Editing a minibinder against a Lachnospiraceae stress protein

The target is a stress protein from Lachnospiraceae, or possibly one domain of it: MLKHIVMWNIKKEVKDVEKVKREAKEAIEGLYGKVPAIQKITFVTETLPSSNMDVAVIAEVKDEEALKAYATHPLHVEAGEKFIRPFMENRSCIDFFY

The starting binder is: MREERLERIKERLRRDSPGLTRLFVEYAARKILSYLESGDADAAVEWIRDVAIENPQYFPGFAGRFAAERSLDALLRAAQ

Backbone model:
């Protein structure tokens, strides 16, 4: 299994941070069952004070082929365009087998 | 015809980035054609560049701003 973790900060100019978090969480987790490559997906919005990143996605896919199918799936691309890219910055990503 | 333009865009996407899924190629080609029909070639360029920047390993023909612009120019010519 491959774990795909992406973290972001929310842009400083965002006015309603809680709305952005809620909508991103709903959109990204809602890909489960619609994007076949997704084995498990969690969008983290509630972090401890020790965190220096605001939000994260934790996705599990079978392998690198499945990761590609996930990353390029139209529903994933659309969700990112609508709910992530306008509001998020400082994208950091780690992909690993476990 | 619109269908012929669409197929030319798909062919160019496959050529520039030969690992793309069939599902993505269809989606992207339709999105690009829609921008072109509205007369907004700059929006088409920006859209595919934004998609590619997050996953450059899947979009080798669009790596970097310079390469992306040249690939999109060729794609727009193919769509005529």
């Amino acid at each position: 299994m491959l774990k795909h973790i992406v973290m972001w900060n929310i842009k400083k100019e965002v006015k309603d941070v809680e709305k952005v978090k809620r909508e991103a969480k709903e959109a990204i987790e809602g890909l489960y069952g619609k994007v076949p490559a997704i084995q498990k997906i969690t969008f983290v919005t509630e972090t401890l004070p020790s965190s220096n990143m605001d939000v994260a996605v934790i996705a599990e896919v079978k392998d690198e082929e499945a990761l590609k199918a996930y990353a390029t799936h139209p529903l994933h691309v659309e969700a990112g365009e609508k709910f992530i890219r306008p509001f998020m910055e400082n994208r950091s990503c780690i992909d690993f087998f476990y | 015809m619109r269908e012929e333009r669409l197929e030319r865009i798909k062919e160019r996407l496959r050529r520039d980035s030969p690992g793309l899924t069939r599902l993505f190629v269809e989606y992207a080609a339709r999105k690009i054609l829609s921008y072109l029909e509205s007369g907004d070639a700059d929006a088409a360029v920006e859209w595919i560049r934004d998609v590619a920047i997050e996953n450059p390993q899947y979009f080798p023909g669009f790596a970097g701003r310079f390469a992306a612009e040249r690939s999109l120019d060729a794609l727009l010519r193919a769509a005529q």

All structures here are predicted, and every statement about binding comes from computed assessments of their interfaces, not from measurement.

Q: What happens when F becomes H at position 24, in the binder's second helix?

A: Predicted binding is reduced. F24 rests against target T72, whereas the H24 variant has no reliable docked position. A smaller, more polar ring may suit this spot less well.

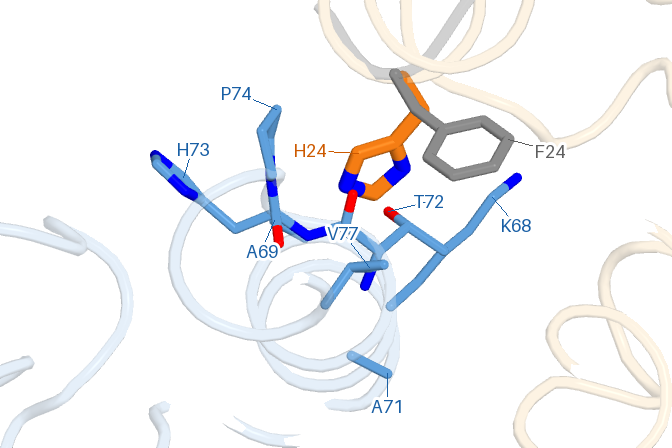
F to H at position 24, overlaid on the earlier pose near target T72, P74 and V77, with the old side chain gray, the new one orange and target residues blue. Here and below, any dashes link polar atoms that lie close in one sampled model; the discussion ignores those that don't recur across predictions.

Q: What follows from Y to G at position 27 together with D to S at position 50?

A: The pair is predicted to weaken binding. Binder Y27 lies against target P74 and V77, and binder D50 against target R85; afterward the model cannot place the binder with confidence. Glycine removes a ring and tends to loosen helices, while serine removes a charge, but their effects cannot be separated.

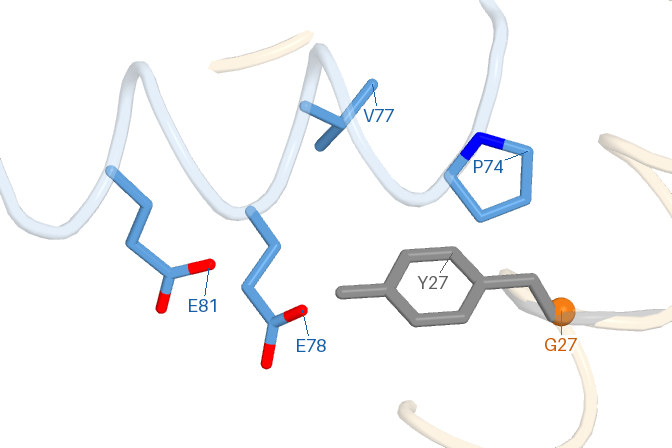
Y to G at position 27, overlaid on the earlier pose near target P74, V77, E78 and E81.

Q: How does F to I at position 24 fare?

A: It is predicted to destabilize the complex. The docking becomes uncertain, leaving no dependable counterpart to the F24 contact with target T72. Isoleucine is also hydrophobic, so the flat shape of phenylalanine probably matters too.

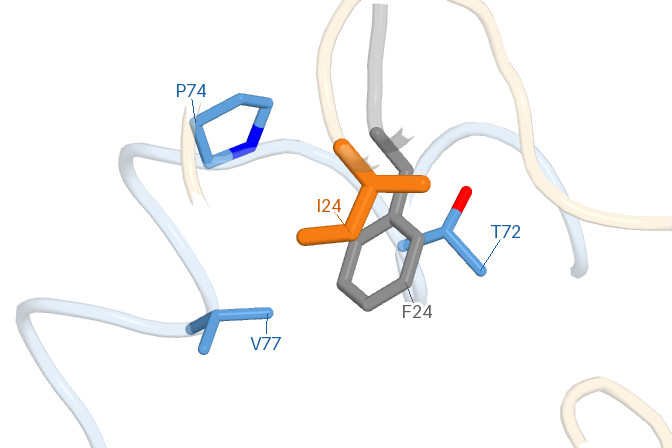
F to I at position 24, beside target T72, P74 and V77.

Q: What about D to N at position 50 with Y to R at position 58?

A: Predicted binding is reduced. Binder Y58, in a loop, lies across target K68, A71 and T72 and hydrogen-bonds to the K68 backbone. The variant, which has no settled pose, trades that ring for a positive charge near a lysine and neutralizes the acid beside target R85. Either could be costly.

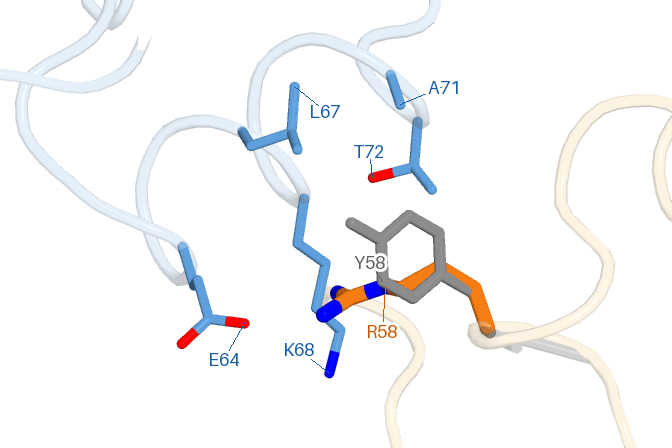
Y to R at position 58, overlaid on the earlier pose near target K68, A71 and T72.

Q: What is the effect of D to E at position 50 with Y to K at position 58?

A: These edits are predicted to weaken binding, and no clear binding mode emerges. Glutamate keeps the negative charge near target R85 but reaches farther, while lysine offers no flat face to target K68, A71 and T72. Retaining the acid is not enough in this combination.

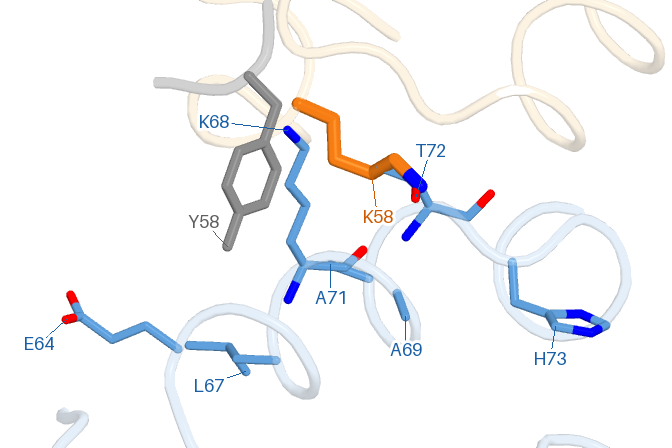
Y to K at position 58, overlaid on the earlier pose near target K68, A71 and T72.

Q: What does Q to E at loop position 57 do?

A: Predicted binding is reduced, so the starting binder remains the current lead. Q57 has no persistent contact with the target, and the E57 variant docks unreliably. The contacts do not explain this result.

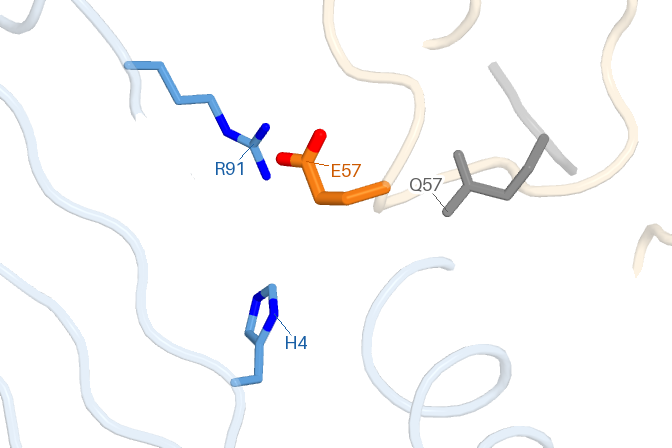
Q to E at position 57, overlaid on the earlier pose near target H4 and R91.

Q: What comes of E to D at loop position 54?

A: The edit is predicted to stabilize the complex, and it enters the current lead. Binder E54 simply rests on target R91. D54 keeps that contact and forms salt bridges with both target R85 and R91, while binder D50 gains a backbone hydrogen bond with R85. Since the charge is the same, the shorter side chain probably places it better for the two arginines.

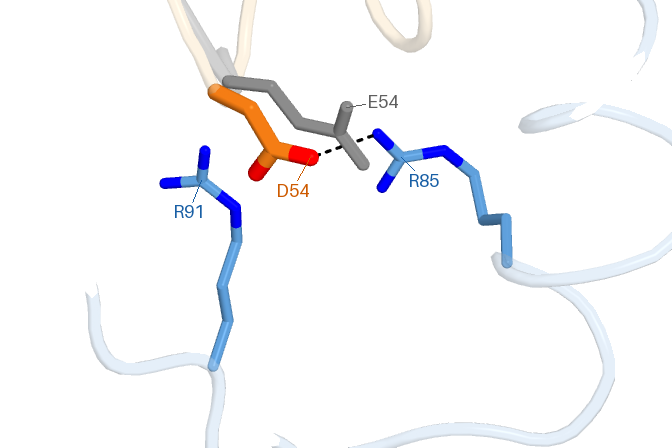
E to D at position 54, beside target R85 and R91.

Q: How does the current lead respond to F to Y at position 24?

A: Predicted binding is greatly reduced. In the current lead, F24 only grazes target T72, P74 and V77, yet adding a hydroxyl leaves the pose undetermined. Together with the histidine and isoleucine results, this suggests a preference for a wholly nonpolar ring, although such light contacts hardly account for the size of the loss.

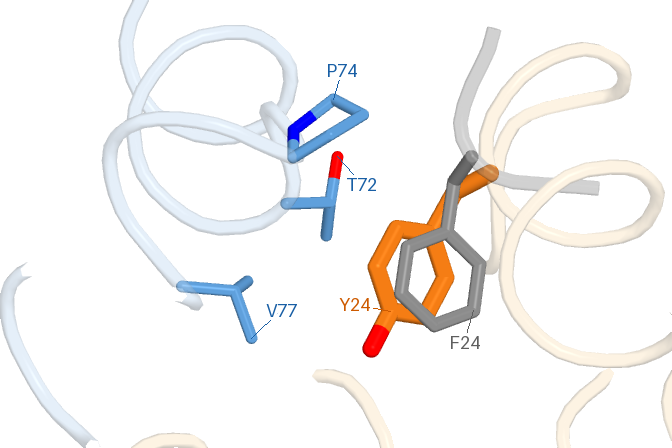
F to Y at position 24, beside target T72, P74 and V77.

Q: What happens with T to M at loop position 21?

A: This step is predicted to weaken binding sharply. Binder T21 just brushes target T72, and with M21 no trustworthy complex is modelled. The longer side chain may crowd the interface edge, or the loop may miss threonine's hydroxyl.

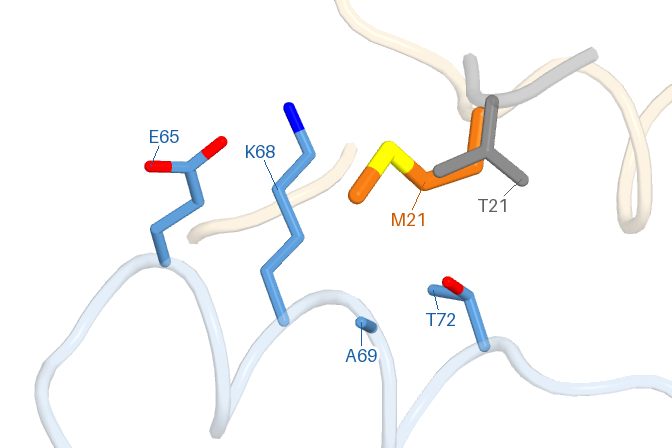
T to M at position 21, near target K68, A69 and T72.

Q: What about I to V at position 53, in the third helix?

A: Predicted binding is essentially unchanged, and the current lead keeps I53. Both side chains make only glancing contact with target R85, so the extra carbon of isoleucine seems to contribute little.

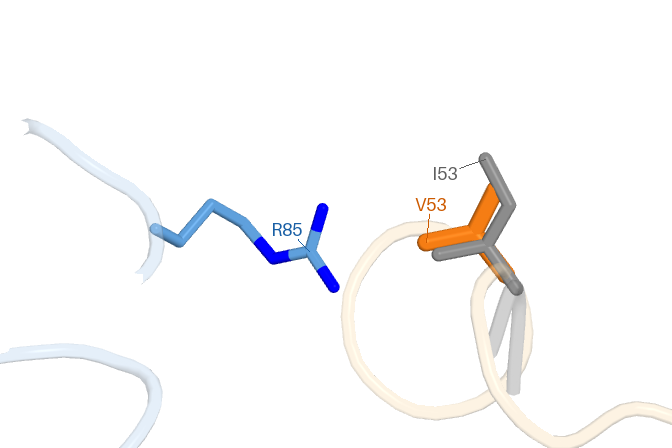
I to V at position 53, beside target R85.

Q: What does V to D at position 51, in the same helix, do?

A: It is predicted to destabilize the complex severely. Binder V51 makes a hydrophobic contact with target V77, and the D51 variant finds no convincing placement. A carboxylate pressed against valine would give up water without gaining a partner, a likely reason for the loss.

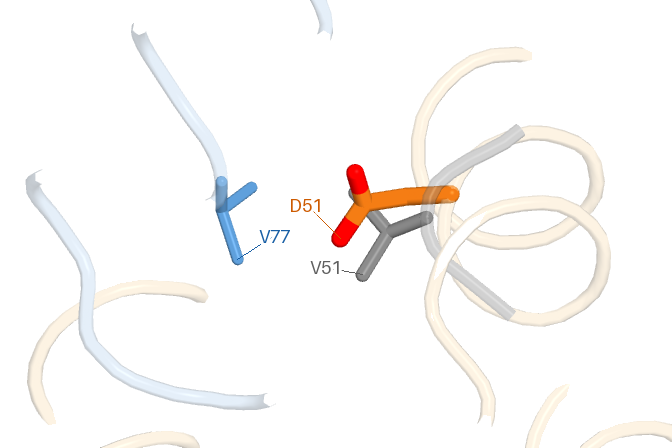
V to D at position 51, overlaid on the earlier pose near target V77.

Q: How does Y to H at position 27, in the second helix, fare?

A: Predicted binding is improved, and H27 joins D54 in the current lead. Binder Y27 lies on target P74 and V77. H27 keeps the P74 contact, gives up V77, and both touches and hydrogen-bonds to target E78. Binder K31 also gains a salt bridge with E78. A compact polar ring appears well suited to this boundary between a proline and an acid.

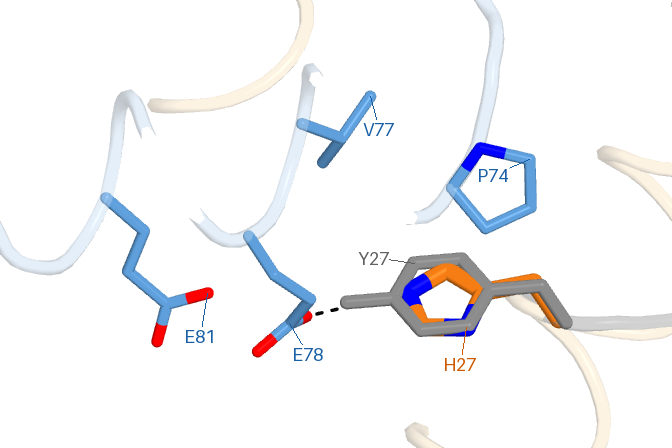
Y to H at position 27, beside target P74, V77, E78 and E81.

Q: What follows from G to A at loop position 19 with D to N at position 50?

A: Together they are predicted to weaken binding. Binder A19 preserves the backbone hydrogen bond that G19 makes with target K68. Binder N50 still touches target R85 but lacks the charge and backbone hydrogen bond of D50. That makes position 50 a plausible cause, though alanine could also strain the loop.

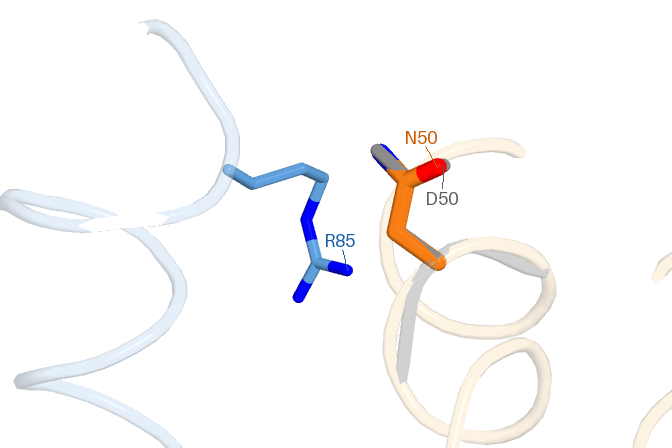
D to N at position 50, beside target R85.

Q: What is the effect of Y to Q at position 58 alone?

A: Predicted binding is reduced by a wide margin. Y58 covers target K68, A71 and T72, while the Q58 variant has no well-defined pose. This step isolates the position and suggests that a flexible polar side chain cannot replace the broad packing surface of tyrosine.

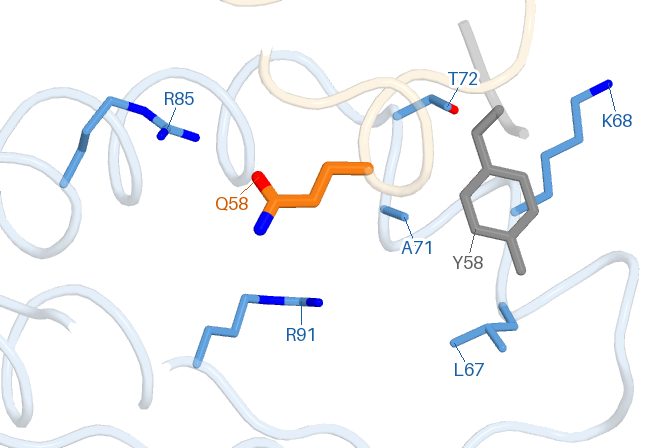
Y to Q at position 58, overlaid on the earlier pose near target L67, K68, A71 and T72.

Q: What comes of L to V at position 6, in the binder's first helix, with D to R at position 73, in its fifth?

A: The pair is predicted to strengthen binding, and both edits pass into the current lead. Neither position holds a lasting contact with the target before or after, so the contacts offer no explanation. An effect on the binder's fold or overall charge is possible, and neither edit can be credited alone.

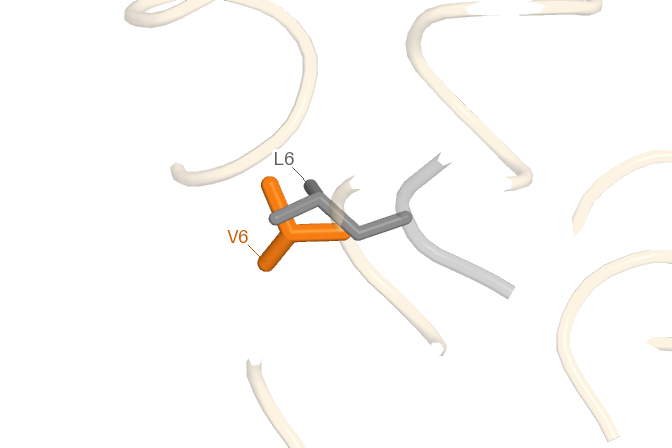
L to V at position 6, with no target residue near enough to be drawn.

Q: What happens with Q to E at position 57 and Y to H at position 58?

A: Predicted binding is strongly reduced. Binder position 57 still makes no regular contact. H58 touches target K68 and A71 but loses T72, and new contacts from binder T21, against target K68 and by hydrogen bond to T72, do not compensate. The smaller ring may cover too little, but E57 was unfavorable by itself earlier and may share the responsibility.

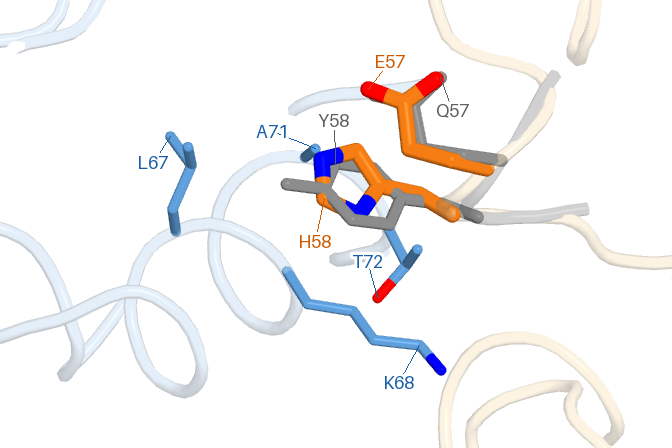
Y to H at position 58 and Q to E at position 57, with target L67, K68, A71 and T72.

Q: How do L to Q at position 23, in the second helix, and Y to D at position 58 fare?

A: They are predicted to destabilize the complex greatly, and the docking is unresolved. In the current lead, L23 sits against target H73 and P74, and Y58 against target K68, A71 and T72. Both edits replace a largely nonpolar surface with a polar group, and their separate costs are unknown.

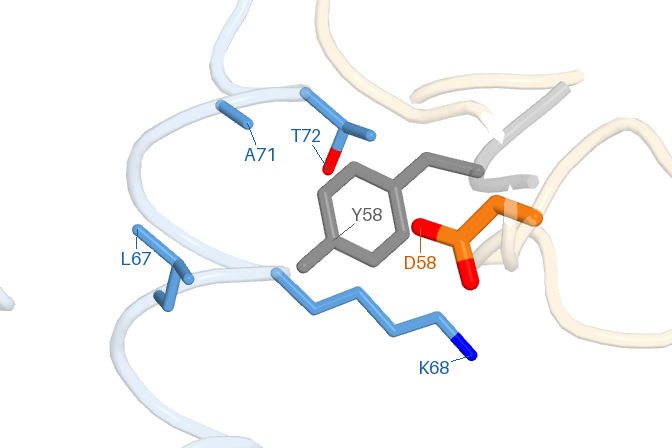
Y to D at position 58, near target L67, K68, A71 and T72.

The best design overall carries L to V at position 6, Y to H at position 27, E to D at position 54 and D to R at position 73. Its predicted binding is greatly improved over the start, and its interface is modelled with confidence. Its sequence is: MREERVERIKERLRRDSPGLTRLFVEHAARKILSYLESGDADAAVEWIRDVAIDNPQYFPGFAGRFAAERSLRALLRAAQ

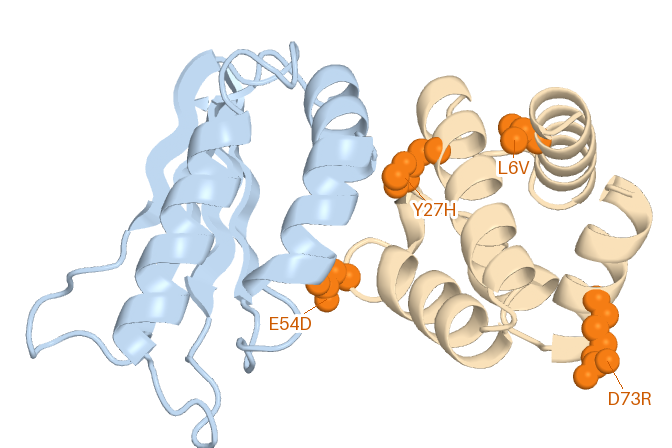
The whole final complex, with the target pale blue, the binder pale orange and side chains that differ from the start as orange spheres.

Along the target's helical surface from K68 to V77, the predictions favor well-fitted, mostly nonpolar side chains. Binder Y58 covers target K68, A71 and T72, with binder T21 and F59 also on T72. Binder L23 meets target H73 and P74, and binder F24 and V51 meet target V77.

Around the target's charged residues, the predictions favor accurately placed polar partners: histidine at binder position 27 and lysine at 31 for target E78, and a short acid at 54 for target R85 and R91. Binder W47 rests on target E81. Binder D50 contacts target R85 despite lying near the like charge of target E81, and its replacements were tested only in pairs.

The predictions argue against histidine, isoleucine or tyrosine at binder position 24, methionine at 21, an acid at 51 or 57, and giving up tyrosine at 58.